The binder, a nanobody, covers a surface built from helices, strands and loops, where aromatic and aliphatic side chains lie among charged ones. That surface belongs to a bifunctional deaminase-reductase domain protein.

Target sequence: MGVLVYSAITSLDGYIADEKGNFDWAVPDAQVHAFINDLERSAGTYLYGRRMYETMAGWDDPEALPDQSPLSEEFSEIWRSADKVVYSTTLEAVSTARTRMEREFDPEAVHRMKAAAKRDLIVGGPGLAEHAFRARLVDECHLFVTPVVVGGGTRALPDGLRLDLELLAERRFDAGTVYLRYRVRNSDVAGAERNL

Starting binder: EVQLVESGGGVVQPGGSLRLSCAASGFTFSEYYMYWYRQAAGIERELIASIDNDGDADYVDSVKGRFTISRDNSENTMYLQMNSLRAEDTGLYYCATVQRMSNLAIRVWGQGTLVTVSS

Here is the predicted structure of the unmutated complex.
Amino acid sequence: MGVLVYSAITSLDGYIADEKGNFDWAVPDAQVHAFINDLERSAGTYLYGRRMYETMAGWDDPEALPDQSPLSEEFSEIWRSADKVVYSTTLEAVSTARTRMEREFDPEAVHRMKAAAKRDLIVGGPGLAEHAFRARLVDECHLFVTPVVVGGGTRALPDGLRLDLELLAERRFDAGTVYLRYRVRNSDVAGAERNL
Amino acid sequence: EVQLVESGGGVVQPGGSLRLSCAASGFTFSEYYMYWYRQAAGIERELIASIDNDGDADYVDSVKGRFTISRDNSENTMYLQMNSLRAEDTGLYYCATVQRMSNLAIRVWGQGTLVTVSS
Repeated sequence: MGVLVYSAITSLDGYIADEKGNFDWAVPDAQVHAFINDLERSAGTYLYGRRMYETMAGWDDPEALPDQSPLSEEFSEIWRSADKVVYSTTLEAVSTARTRMEREFDPEAVHRMKAAAKRDLIVGGPGLAEHAFRARLVDECHLFVTPVVVGGGTRALPDGLRLDLELLAERRFDAGTVYLRYRVRNSDVAGAERNL
Repeated sequence: EVQLVESGGGVVQPGGSLRLSCAASGFTFSEYYMYWYRQAAGIERELIASIDNDGDADYVDSVKGRFTISRDNSENTMYLQMNSLRAEDTGLYYCATVQRMSNLAIRVWGQGTLVTVSS
């Protein structure tokens, strides 16, 4: 059974982009990028909406990488070796290897996908992730909290949804980013625990 | 694929002007912030100007009042108007943007265009 992970680089106050859509403060340095590559090396499947997929399709050709860095070349290899599932009502075809399209996010189909998976799954983007969170399908949340407060914008985590979390790991990076790995508690015995 | 191609570099005398262009493709240009960086010999690339998707600009102190960043979203092109050029403005000029890559962000660069200010 595969673990479904949501991962995000966020501001301290919980955004992936500010109110103007800027996210240049989320660009990881080499230390953070190398750590993310290590985490995603275990990924077997990426889940995307159309817009995220169209952005990510450039990883399929290592000759076309815009920066040619060793870290980007490594991520291209990780990404190319993984399966991709694209959720879209408007996309006519997919062009990358190991990629299939679904017309809607079906929680039961995703549950079966997790049950059959031998490696972890990563949901890309907060919009698709919200559907997965509300269906109680997300197993882990990996946050890279940057030392920036932006005061508004695109939320990293679902609005109006309570999540109970268990801290599994943490790491402080030299430039002040903090990695937090949480298990998402998708079921609980909260009645018994609350009375203590 | 995301591509950024700079042009308009050249040799100019101190006090002169140049206009740089950055042609963008492979993404929805109007939705992204754009940046100009420069790199003098032996020095790390430095940010000199940025422009948001609405056209609001920001500058480092060393170029304020001399350089003007602009964009034409209908042509997928960003510009840098450089006036009152000085010898210390000599270097490679890069356009850049930041792309969302999975749950990551990564800076994407053009190849650069050379500006030489010499008497």

All structures and outcomes here are computed predictions, not laboratory measurements. Residues are numbered sequentially along each chain, not by an antibody scheme. Each step makes one or more swaps in the running best, which is replaced only when a variant improves on it.

## Step 1: A105P

Ala105, in the binder's CDR3 loop, rests against target Phe23, Ala26 and Val27. Is A105P expected to keep, gain or lose binding?

Result: Likely to keep it, so alanine stays. Proline holds the same contacts and adds target Ile9, suggesting that either compact nonpolar residue fits.

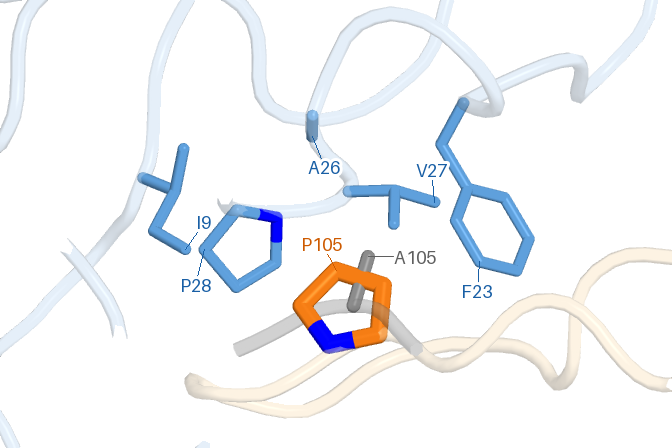
A105P, with the old side chain gray, the new one orange, and target residues including Ile9, Phe23 and Val27 blue. These views use one predicted model apiece and draw its polar contacts as dashes; the description keeps to bonds found in a majority of the models.

## Step 2: Q99L

The binder's Gln99, in CDR3, only grazes target Phe23. Does Q99L make a better binder than the running best?

Result: Yes, it is predicted to, and the swap is kept. Leucine settles against target Thr55, probably suiting this spot better than a polar amide. Elsewhere, binder Tyr32 and Tyr33 gain hydrogen bonds, while binder Asn103 trades its bond to the target's Ser7 backbone for one to Glu40.

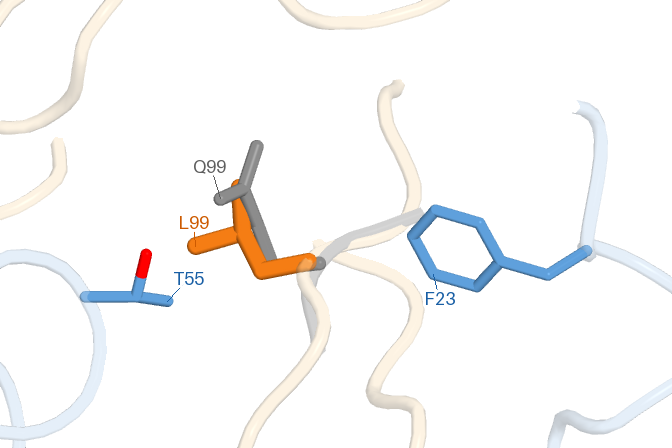
Q99L beside target Phe23 and Thr55.

## Step 3: L99Y

Binder Leu99 now lies against target Thr55. Would L99Y hurt the binder's grip?

Result: Yes, it is expected to weaken binding. Tyrosine hydrogen-bonds to the target's Thr55 backbone and reaches Pro66, but binder Tyr32 loses target Phe23. The larger ring may unsettle its neighbours.

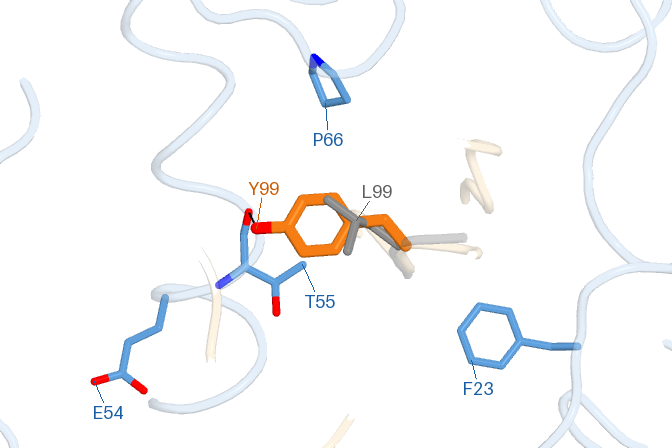
L99Y with target Phe23, Thr55 and Pro66.

## Step 4: Y33F/S102N/N103F

The binder's CDR1 residue Tyr33 lies along target Lys20 to Asn22, bonding to the Lys20 backbone. In CDR3, Ser102 touches target Met56, while Asn103 touches target Ser7 and bonds to Glu40. How does Y33F/S102N/N103F fare?

Result: It fares better in the prediction, and all three swaps carry forward. Phe103 nestles among target Ser7, Ala8, Ile9, Ile36 and Phe144. Asn102 adds target Tyr46, and Phe33 keeps its packing without the hydrogen bond. Filling a largely nonpolar pocket may help, but this step cannot assign credit.

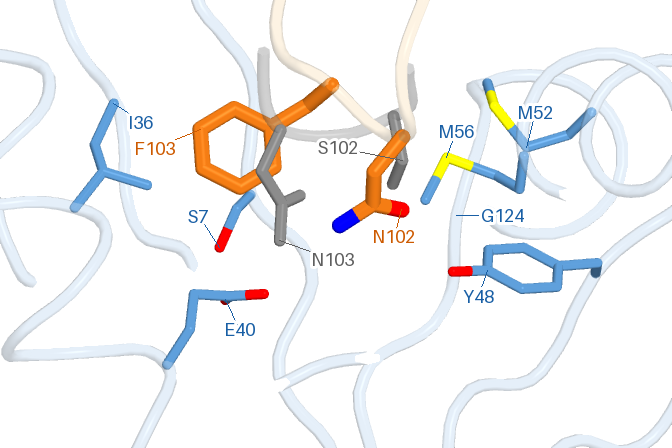
N103F and S102N among target Ser7, Ile36, Glu40 and Met56.

## Step 5: F103G

Binder Phe103 occupies the pocket lined by target Ile9, Ile36 and Phe144. Is F103G a gain-of-affinity swap?

Result: No, predicted affinity falls sharply. Glycine hardly reaches target Ile9 and Met52. With no side chain, it probably leaves a cavity and loosens the loop.

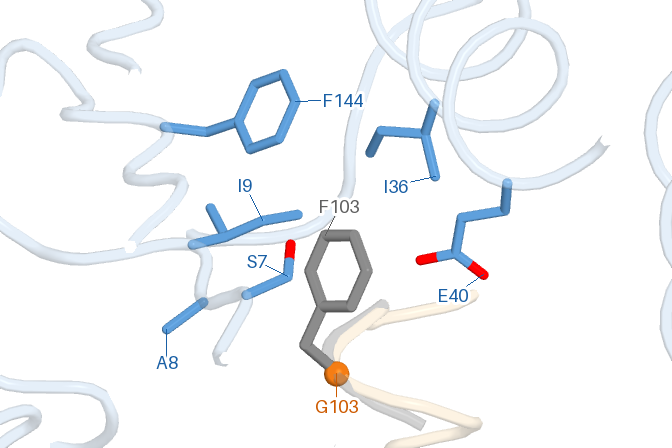
F103G with target Ile9, Ile36 and Phe144.

## Step 6: F103P

The same binder ring, Phe103, also meets target Ser7 and Ala8. Is F103P worse at binding than the running best?

Result: No, they are predicted to be comparable, and phenylalanine stays. Proline touches target Ser7, Ile36 and Glu40. An aromatic ring thus seems optional, perhaps because proline partly fills the space while stiffening the loop.

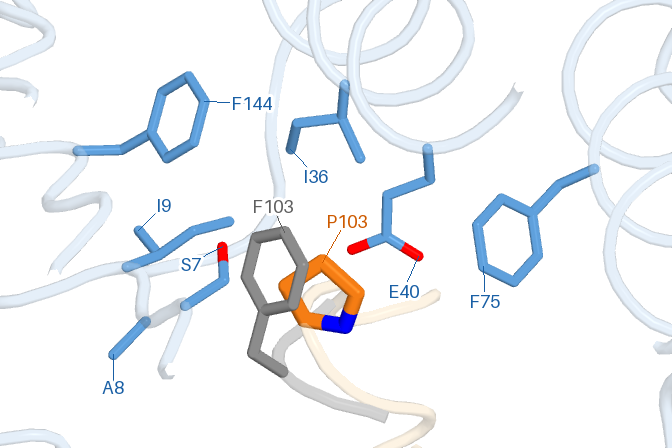
F103P near target Ser7, Ile36 and Glu40.

## Step 7: R100S

Arg100, in the binder's CDR3, hydrogen-bonds to the target's Ile16 backbone and leans on Ile16 and Phe23. Should R100S keep, gain or lose binding?

Result: Likely to lose a great deal. Serine only skims target Phe23, Met52, Thr55 and Met56, and appears too short to replace arginine's bond or packing.

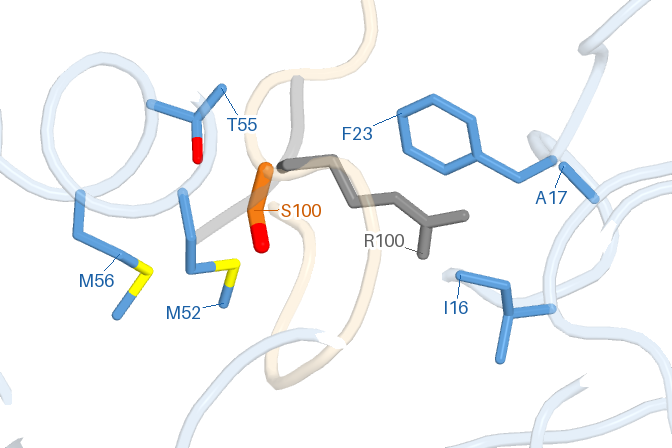
R100S with target Ile16, Phe23 and Met52.

## Step 8: E31D

Glu31, in the binder's CDR1, has no lasting contact with the target. Is the E31D version a better binder?

Result: Yes, it is modelled as better and becomes the running best. Aspartate just brushes target Arg51. Elsewhere, binder Arg100 gains a backbone hydrogen bond to target Trp59, and binder Met101 reaches target Ser72 and Phe75. Opposite charges may help, but glutamate is also negative, so the local contacts do not explain the gain.

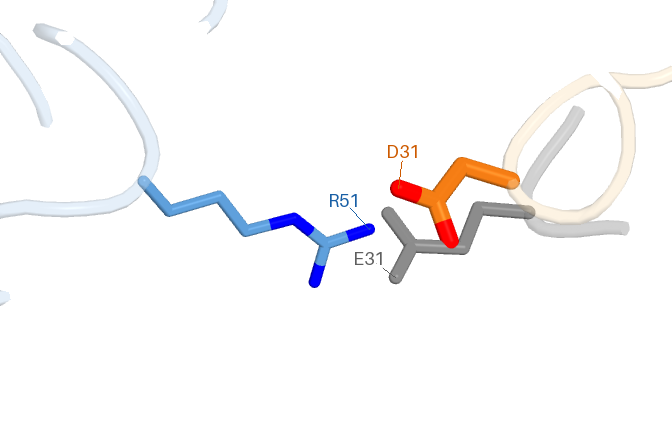
E31D beside target Arg51.

## Step 9: F33Q

Binder Phe33 covers the target's Lys20, Gly21 and Asn22. Would F33Q loosen the binder's hold?

Result: Yes, predicted binding weakens. Glutamine hydrogen-bonds to target Asn22 but gives up the packing. This target loop seems to prefer a flat ring, which both phenylalanine and tyrosine supply.

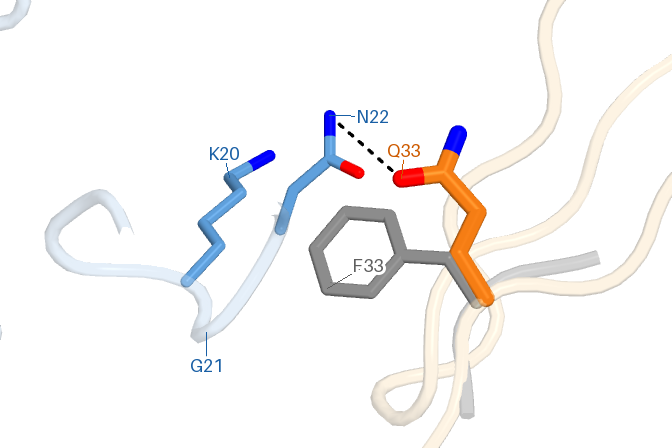
F33Q against target Lys20, Gly21 and Asn22.

## Step 10: L99R/R100W/L104I

In the running best, Leu99 touches target Trp59, Arg100 engages target Ile16, Phe23 and Trp59, and Leu104 meets target Pro28, His33, Ile36 and Phe75. How does the CDR3 variant L99R/R100W/L104I compare?

Result: It is predicted to fare far worse. The binder cannot be placed reliably, so there are no new contacts to interpret, and no single swap can be blamed.

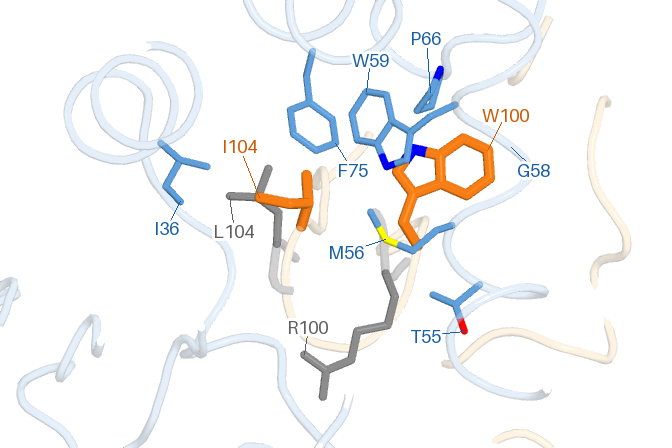
R100W and L104I with target Ile36, Trp59 and Phe75.

## Step 11: R107N

The binder's Arg107, in CDR3, hydrogen-bonds to the target's Asp24 backbone and rests on Val27. Does R107N raise affinity?

Result: No, computed affinity drops steeply. Asparagine still touches target Val27 but loses the hydrogen bond, suggesting that arginine's reach, and perhaps its charge, matters here.

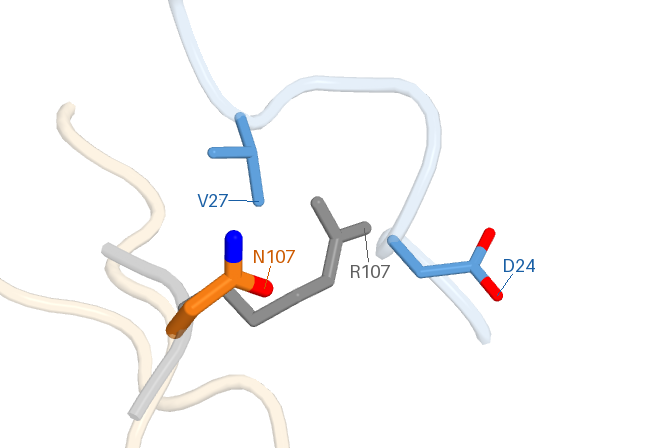
R107N beside target Asp24 and Val27.

## Step 12: N53E/V98H/R100V

The binder's Asn53, in CDR2, makes no consistent contact. In CDR3, Val98 sits against target Phe23, Asp24 and Val27, and Arg100 bonds to target Ile16 and Trp59. Is N53E/V98H/R100V worse at binding?

Result: Yes, far worse by prediction, with no dependable bound arrangement. Losing Arg100 is a plausible cause given step 7, though the other swaps may contribute.

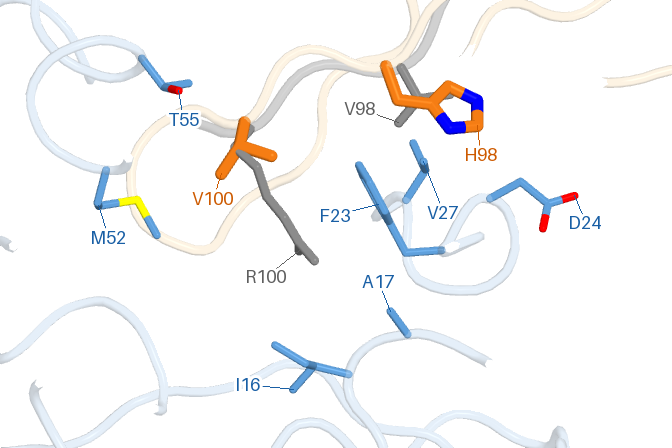
R100V and V98H among target Ile16, Phe23, Asp24 and Val27.

## Step 13: N102S

Binder Asn102 now hydrogen-bonds to target Glu40 and Tyr48 and touches Tyr46 and Phe75. Is the reversal N102S expected to keep, gain or lose binding?

Result: Likely to keep it, so asparagine remains. Serine retains only target Phe75, implying that those hydrogen bonds add little. The gain in step 4 may therefore owe more to the other swaps.

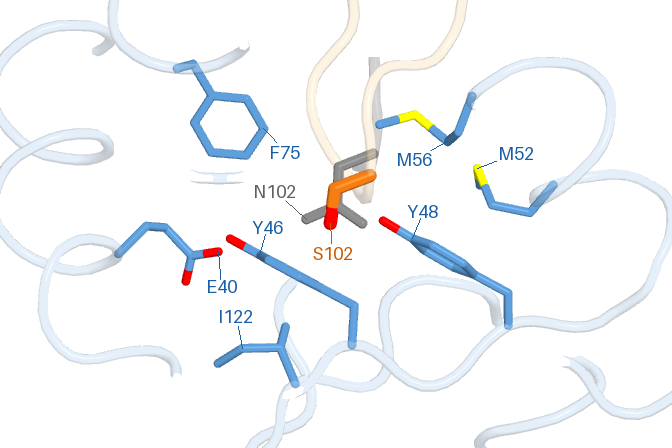
N102S with target Glu40, Tyr46, Tyr48 and Phe75.

## Step 14: L99S

Binder Leu99 leans on target Trp59. Does L99S give a better binder than the running best?

Result: No, it is predicted to be much poorer. Serine finds no stable contact. Taken with glutamine and tyrosine, this suggests that the position suits a medium-sized nonpolar side chain.

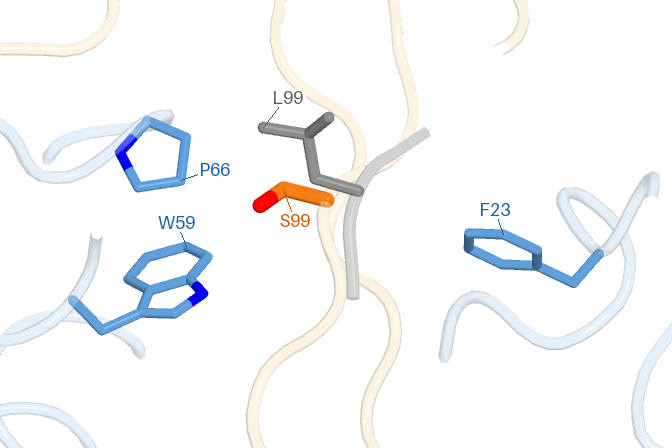
L99S near target Phe23, Trp59 and Pro66.

## Step 15: L104Q

Binder Leu104 sits among target Pro28, His33, Ile36 and Phe75. Would L104Q hurt the binder's grip?

Result: Yes, modelled binding is weaker. Glutamine keeps only target Ile36, and its amide probably matches this mostly hydrophobic patch poorly.

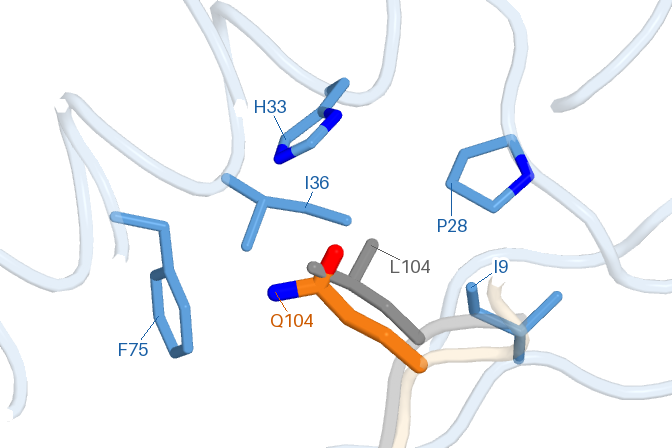
L104Q amid target Pro28, His33, Ile36 and Phe75.

## Step 16: D58P

Asp58, in the binder's CDR2, makes glancing contact with target Lys20. How does D58P fare against the running best?

Result: About equally in the prediction, so aspartate stays. Proline makes no steady contact, consistent with a peripheral position. Binder Arg107 loses its hydrogen bond to target Asp24 while binder Tyr35 gains one, which may compensate.

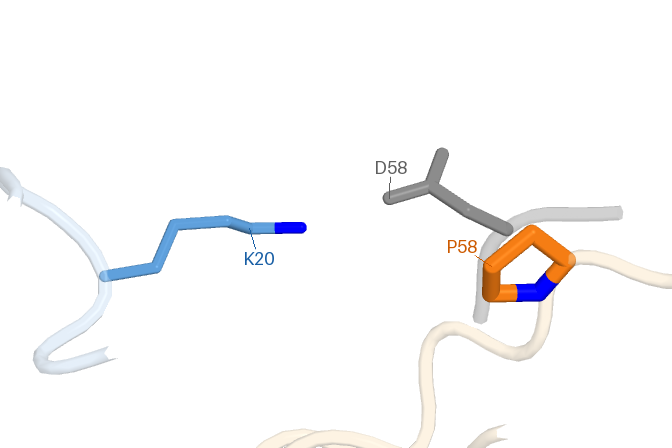
D58P beside target Lys20.

## Step 17: Y35V/D52G/F103Y

The binder's Tyr35, in CDR1, bonds to target Asn22 and touches Asp24. Its CDR2 residue Asp52 grazes target Lys20, and its Phe103 fills the pocket by target Ile36. Does Y35V/D52G/F103Y increase affinity?

Result: No, predicted affinity declines. Tyr103 keeps the pocket contacts and bonds to target Glu40, which binder Asn102 releases. Gly52 scarcely meets target Lys20, and Val35 loses touch with the target. Removing Tyr35 may be the main cost, but it is not tested alone.

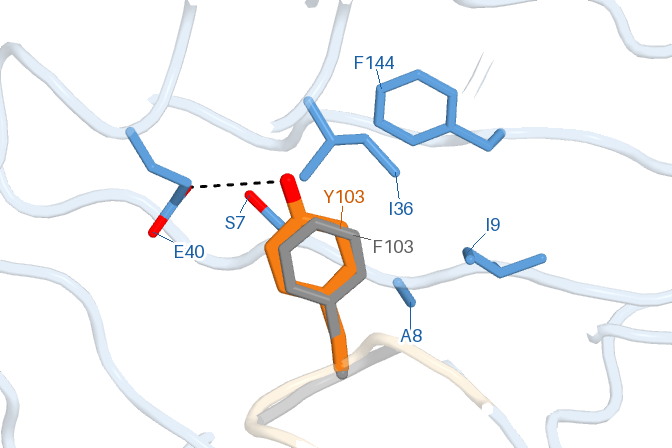
F103Y with target Ile9, Ile36, Glu40 and Phe144.

## The final design

The best design overall comes from step 8 and carries E31D/Y33F/Q99L/S102N/N103F. It is predicted to bind far better than the starting nanobody, with a confidently modelled interface.

Final binder: EVQLVESGGGVVQPGGSLRLSCAASGFTFSDYFMYWYRQAAGIERELIASIDNDGDADYVDSVKGRFTISRDNSENTMYLQMNSLRAEDTGLYYCATVLRMNFLAIRVWGQGTLVTVSS

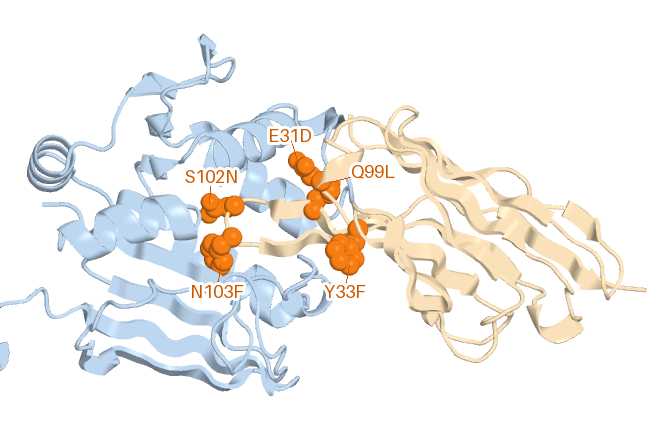
The final complex, with the target pale blue, the binder pale orange, and side chains that differ from the start as orange spheres.

## What this target wants

The predictions favor an interface carried by the binder's CDR3. They prefer leucine at 99, beside target Trp59, and at 104, against target Ile36 and Phe75. Binder position 103 accepts phenylalanine or proline in its largely nonpolar pocket. Binder Arg100 and Arg107 are worth keeping, probably because they reach the target backbone at Ile16 and Asp24.

In CDR1, the predictions favor an aromatic ring at 33, aspartate over glutamate at 31 and, less certainly, tyrosine at 35. Binder positions 58, 102 and 105 tolerate the alternatives tried.

They disfavor shortening either arginine, placing glycine at 103 or tyrosine at 99, and making 33, 99 or 104 polar and non-aromatic. On this surface, a new hydrogen bond is not expected to make up reliably for lost packing.